Substitutions in a minibinder against an HdeA/HdeB family protein

The target is an HdeA/HdeB family protein from Paracoccus solventivorans.

Target sequence: MMRNLLFACLLAALGLWPALPAHAQAVNDYPTETRVEYALACMAVNGETPESLRRCSCAIDAIADVLPYDSYVQAETVLRMRQTTGERSAMFRGSPVMEALVAELHRAEAEAEILCF

Starting binder: MDELERQALRLYRKYGFKDYKFFKALYKVFRLSGYDLDSPDFLEKIVEALRDFDSEHYRKFRFSDFFKR

Predicted starting complex, target first:
Amino acid sequence: MMRNLLFACLLAALGLWPALPAHAQAVNDYPTETRVEYALACMAVNGETPESLRRCSCAIDAIADVLPYDSYVQAETVLRMRQTTGERSAMFRGSPVMEALVAELHRAEAEAEILCF
Amino acid sequence: MDELERQALRLYRKYGFKDYKFFKALYKVFRLSGYDLDSPDFLEKIVEALRDFDSEHYRKFRFSDFFKR
Repeated sequence: MMRNLLFACLLAALGLWPALPAHAQAVNDYPTETRVEYALACMAVNGETPESLRRCSCAIDAIADVLPYDSYVQAETVLRMRQTTGERSAMFRGSPVMEALVAELHRAEAEAEILCF
Repeated sequence: MDELERQALRLYRKYGFKDYKFFKALYKVFRLSGYDLDSPDFLEKIVEALRDFDSEHYRKFRFSDFFKR
């Protein structure tokens, strides 16, 4: 009877089948350098203390949990260019795409503030 | 798409920009926003705007808008 022990072993082996890899796509696709740069910049505003390091590290990890790295970089680039003046800054205003990118980052940052500050 | 990245890489090399990750992000943002980067007039404006840009300097001050406390 082939459906006795071999069938039970087959089910156990199928249980090991990689149903687990569905979560193998990491939401946190941020390079270490990017996370460190964020934490350092965050600490420059919040104080260069061990407590700020913990909170700022928490913040970038919380952002990474909800915002893909490409979206972060695009929004961050828009915000950087808006901090300039004149023609350079103006190029980064008024686009619905740019506003949506910035809004997505701002929402992620607001969630991170709640969770980490 | 690889096509967008290939076009960004071509312009990056042609104009000698400093930071590929920054330029690629910038290029993607402009393309998604509907700008015509094949337009000589617009391309000239971009090149002038990015000449001597110091992305690390502005990164240090970005957080004043969000975590000011």

All structures and binding effects here are predicted by computation, not measured.

Once S33M/A49I/F53Y/S55R is made, the predicted interaction with the target is undermined. The binder's S33 gives up the hydroxyl that hydrogen bonds to target S95, while larger side chains replace A49, F53 and S55 beside target R88, M81 and R80. This candidate cannot be placed reliably, so the cause is unclear, and the starting binder remains the current lead.

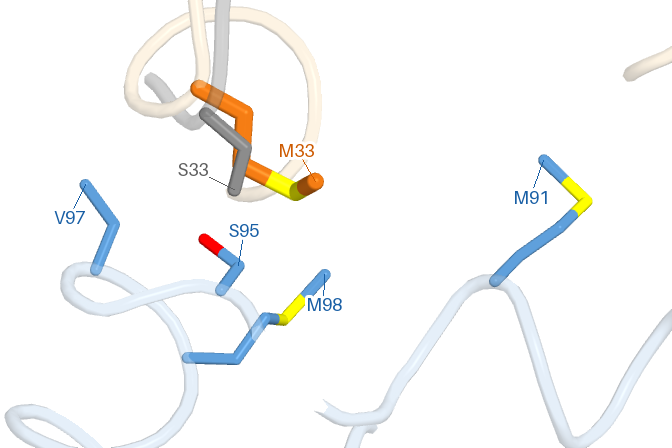
S33M near target S95, V97 and M98, with the old side chain gray, the new one orange and target residues blue. Throughout, dashed lines are the polar contacts of just the one model drawn; the text follows the consensus of the predictions, so the two can differ.

If the binder is edited by R13K/V29I, it is expected to bind more strongly. On helix 2, isoleucine keeps valine's contacts with target Q74, V78 and M98 and also reaches T77. Binder position 13 has no consistent contact either way, so fuller packing from the extra carbon is a plausible, though unisolated, explanation. Both substitutions carry forward.

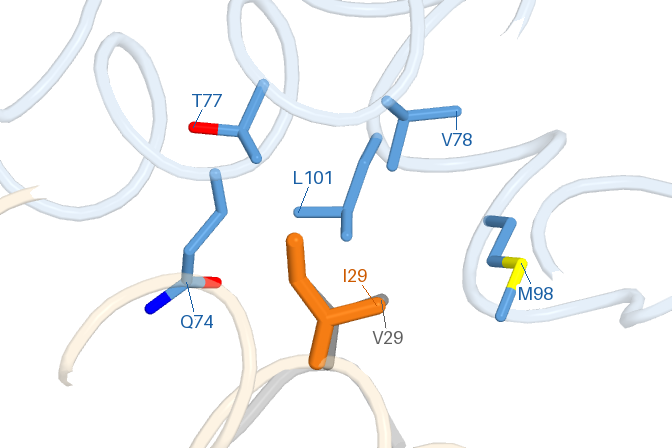
V29I among target Q74, T77, V78 and M98.

Under A25T/E56Y/R62Y/F66N, computed affinity moves downward. Binder T25 touches more of the target, and E56Y removes a negative charge near target E37. However, R62Y forfeits salt bridges to target E76 and E109, and F66N loses packing against E109. These loop losses may outweigh the gains, and the current lead stays.

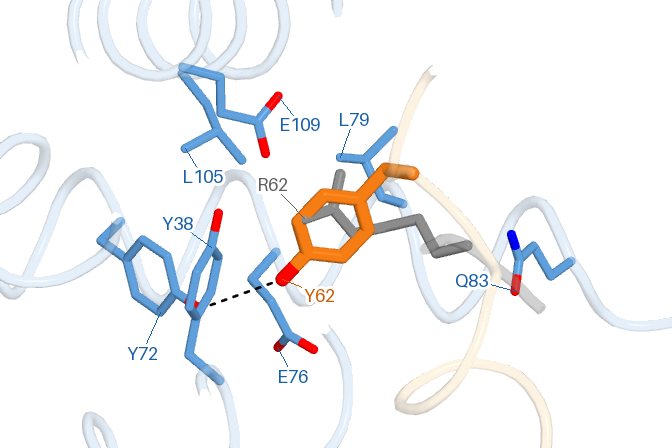
R62Y near target E76, L79 and E109.

According to the structural model, K18R/A49I decreases binding. On helix 3, I49 meets target M81, M91 and F92, but alanine's backbone hydrogen bond to target R88 disappears, and binder L50 leaves R88 and F92. The branched side chain may gain its contacts at its neighbour's expense. Binder position 18 makes no lasting contact, and neither substitution is kept.

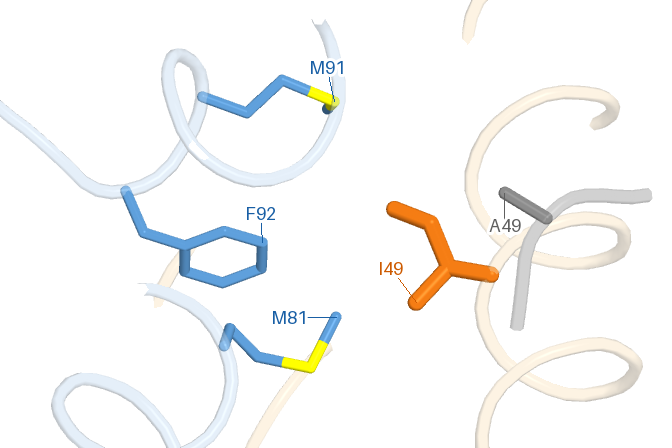
A49I with target M81, M91 and F92, the old binder overlaid on the new pose.

In the presence of K18R/F22M, modelled binding appears diminished. Binder F22 lies against target T77 and M81, whereas methionine touches T77 and R80, and binder R18 again has no stable partner. The binder shifts, and its I29 loses target T77 and V78. The rigid ring may help seat helix 2, and the current lead retains it.

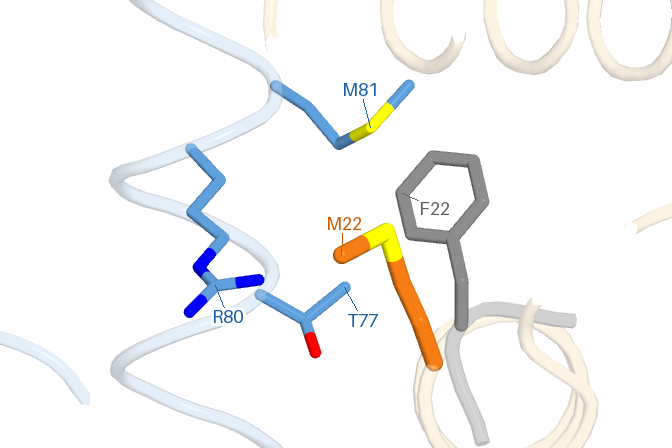
F22M beside target T77, R80 and M81.

The complex bearing K21A/F53Y is predicted to be much looser than with the current lead. Binder K21 only grazes target T34, Y69 and V73, while F53 rests against target M81, T84 and R88. No dependable arrangement emerges to show whether losing the lysine or adding a hydroxyl to the ring matters more.

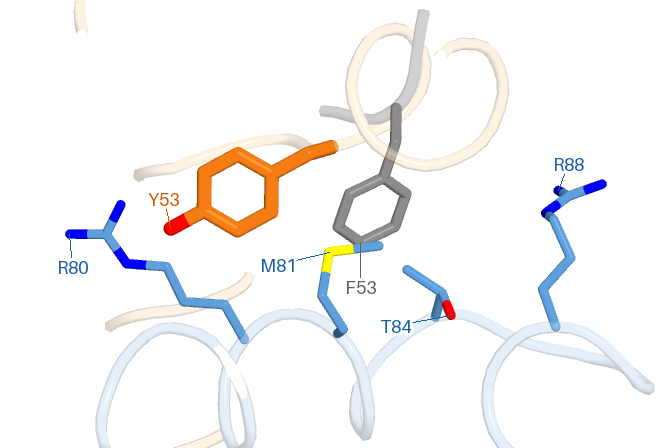
F53Y near target M81, T84 and R88.

Once L26A/A49E is made, the predicted interaction is roughly preserved. Shortening binder L26 removes its contact with target F92, which binder F53 now reaches. E49 lies along target R88 and M91, while binder L50 loses R88 and F92. Gains and losses seem to cancel, and the current lead is unchanged.

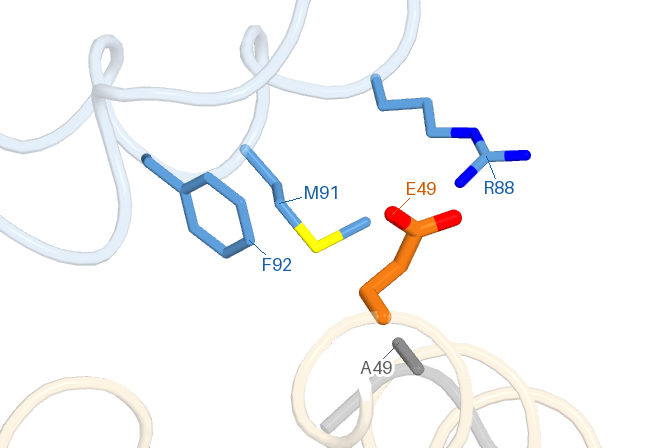
A49E beside target R88, M91 and F92.

If the binder takes K21L/S64T/F66H/F67W, it is expected to bind far less strongly. In the current lead, K21 and S64 only skim the target, but F66 contacts target E109 and F67 meets target Y38 and F117. A more polar ring and a bulkier one could upset that packing, though there is no trustworthy structure to check.

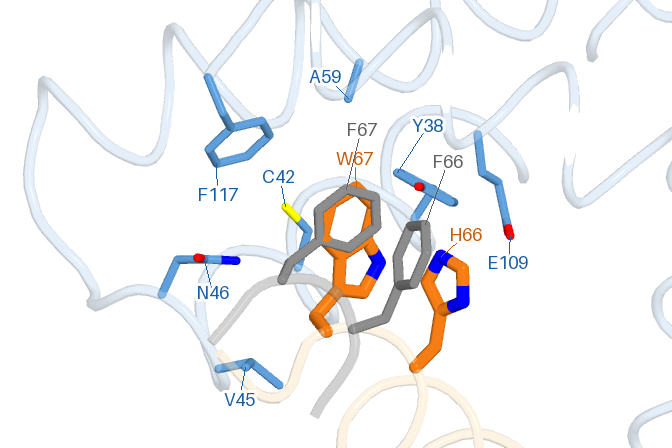
F67W and F66H near target Y38, E109 and F117.

Under F30L/I46Y/R59L/F67W, computed affinity drops. Binder Y46 gains a hydrogen bond to target E87, but the smaller L30 no longer reaches target M98. In the binder's loop, L59 cannot keep arginine's salt bridge to target E37, and W67 leaves target Y38 and F117. The new bond apparently does not compensate, and the candidate is set aside.

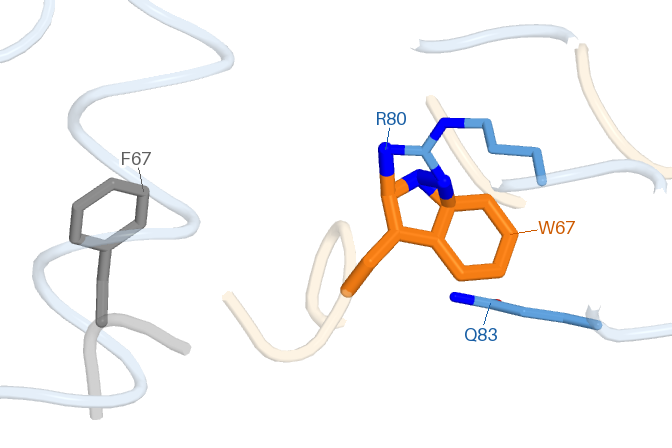
F67W with target R80 and Q83, the old binder overlaid on the new pose.

According to the model, K21Y/K68Q sharply decreases binding. Both binder lysines are peripheral, K21 near target Y69 and K68 near target N46, and the candidate has no reliable placement. Losing positive charge against an acidic target could matter, but such faint contacts do not explain so large a fall.

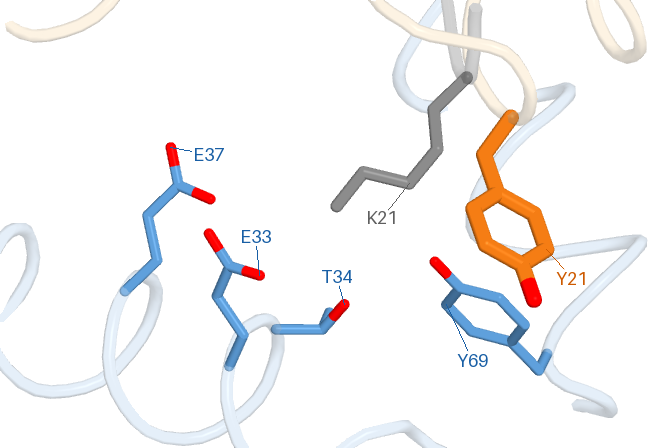
K21Y near target T34, E37 and Y69.

In the presence of I29L/S33I/Y58S/S64F, predicted binding appears greatly diminished. These substitutions reshape the side chain facing target V78 and M98, remove the hydroxyl bonded to target S95, strip a ring from target Q83 and T84, and add bulk near target V45. The resulting complex is too uncertain to single out any of them.

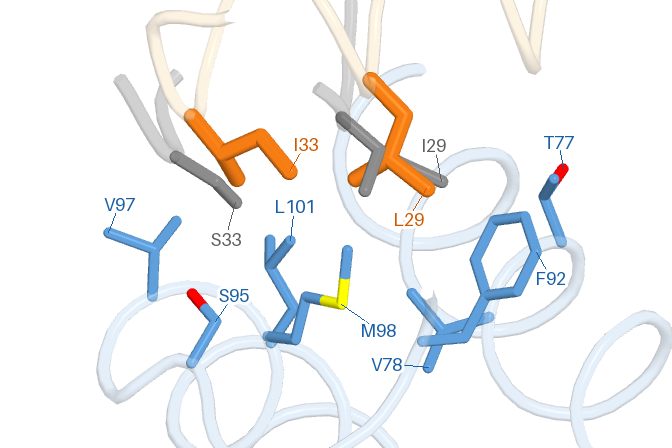
I29L and S33I near target V78, S95 and M98.

The complex bearing A49R/F67Y is likely tighter, by prediction, than with the current lead. Binder R49 keeps the backbone hydrogen bond to target R88, lays its long chain against M91 and forms a salt bridge with E87. Binder Y67 retains target Y38 and F117, reaches A59 and E113, and hydrogen bonds to Y38 and the E109 backbone. Either substitution could be responsible, and both join the current lead.

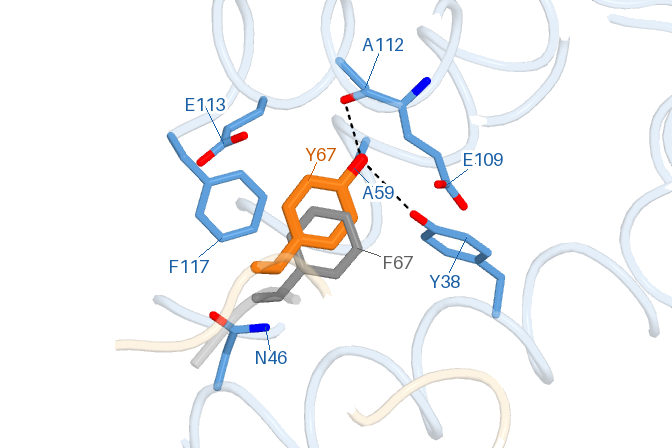
F67Y among target Y38, A59, E109, E113 and F117.

Once L50A/Y67W is made, the modelled interaction is severely undermined. Alanine is probably too short to replace binder L50 against target R88, M91 and F92. Tryptophan lacks tyrosine's hydroxyl and may fit poorly beside target Y38 and F117. Without a credible placement, both explanations remain tentative.

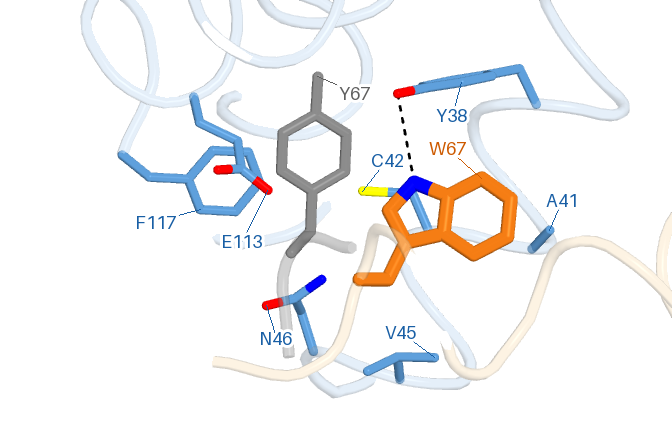
Y67W near target Y38, E113 and F117.

If the binder is edited by F22M/F53Y, it is expected to bind much less strongly. Binder M22 keeps target T77 and M81 this time, yet binder I29 again loses T77 and V78. Y53 holds target M81 but trades T84 and R88 for R80. Every candidate with F53Y fares poorly, although it never appears alone.

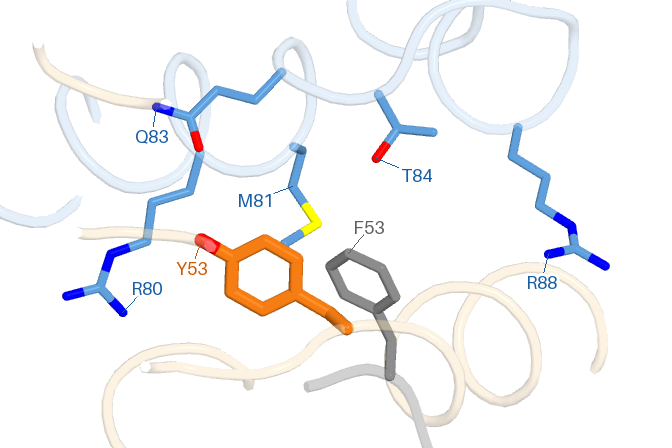
F53Y beside target R80, M81, T84 and R88.

Under R49L/S55N, computed affinity moves steeply downward. Binder L49 touches target R88 but loses the E87 salt bridge and M91 packing, while N55 gives up only a faint contact with target R80. Binder L50 also loses contacts, as it does alongside I49 and E49, suggesting that arginine better suits this mixed charged and greasy patch.

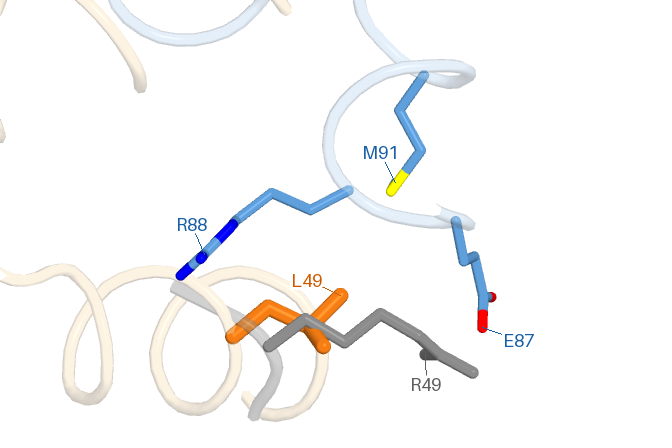
R49L beside target E87, R88 and M91.

According to the structural model, L26I/K45R/F53W/E56D decreases binding. Binder I26 and R45 behave much like their predecessors, W53 adds target R80 to phenylalanine's contacts, and D56 avoids the like charge of target E37. These local contacts do not explain the decline, though elsewhere binder Y58 and F66 lose target T84 and Y38, respectively. The current lead stands.

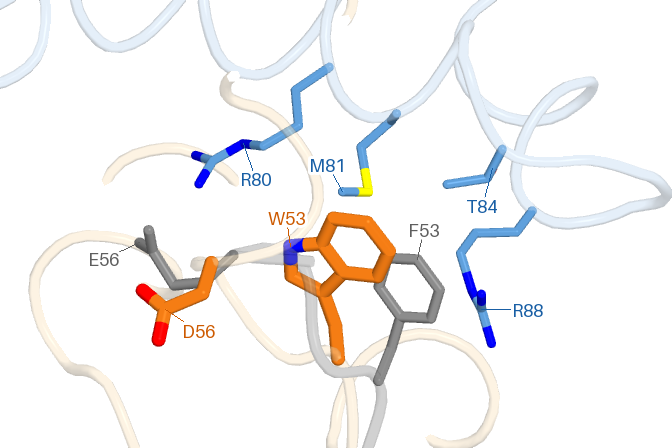
F53W and E56D with target R80, M81, T84 and R88.

In the presence of L32K/S33M/Y58R/Y67F, predicted binding appears greatly enhanced. Binder K32 keeps contact with target V97 and adds a hydrogen bond to Q74. M33 settles against target S95, V97 and M98, which serine only brushes in the current lead. Binder R58 loses tyrosine's packing against target R80, Q83 and T84, and F67 sheds its hydrogen bonds but stays against target A59, E113 and F117. Broader helix 2 contact may explain the gain, but no substitution is isolated, and S33M also appears in the poorer first candidate. All four are kept.

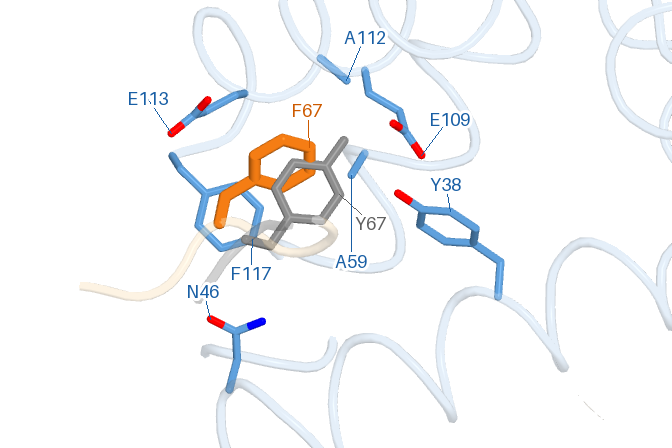
Y67F among target Y38, A59, E109, E113 and F117.

The best design overall carries R13K/V29I/L32K/S33M/A49R/Y58R and is predicted to bind far better than the start: MDELERQALRLYKKYGFKDYKFFKALYKIFRKMGYDLDSPDFLEKIVERLRDFDSEHRRKFRFSDFFKR

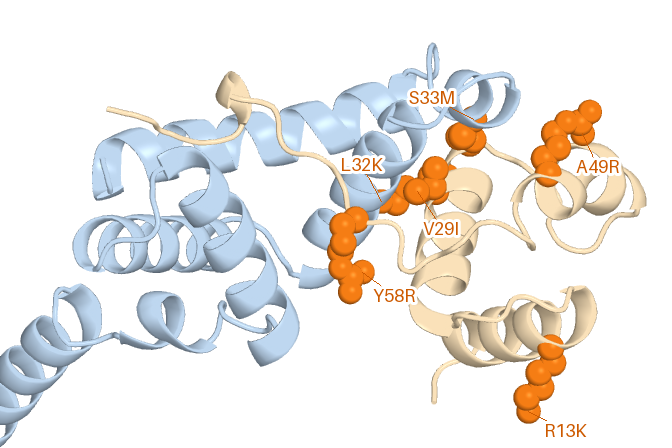
The final complex, with the target pale blue, the binder pale orange and side chains that differ from the start as orange spheres.

The predictions favor a hydrophobic face on binder helix 2, with F22 against target T77 and M81, L26 and F30 against target F92, and I29 and M33 against target M98. Lysines at binder 21, 28 and 32 border it, bonding to target Y69, D70 and Q74. Around helix 3, they favor arginine at 49 for target E87, leucine at 50 for target M91 and F92, and phenylalanine at 53 for target M81 and R88. In the binder's tail, they favor phenylalanine at 66 near target Y38 and V45, and phenylalanine or tyrosine at 67 against target F117.

They argue against methionine at binder 22, isoleucine or leucine at 49, larger rings at 53, tryptophan at 67, and neutral replacements for K21, R59 or R62. Since every candidate combines substitutions, each of these preferences is an inference.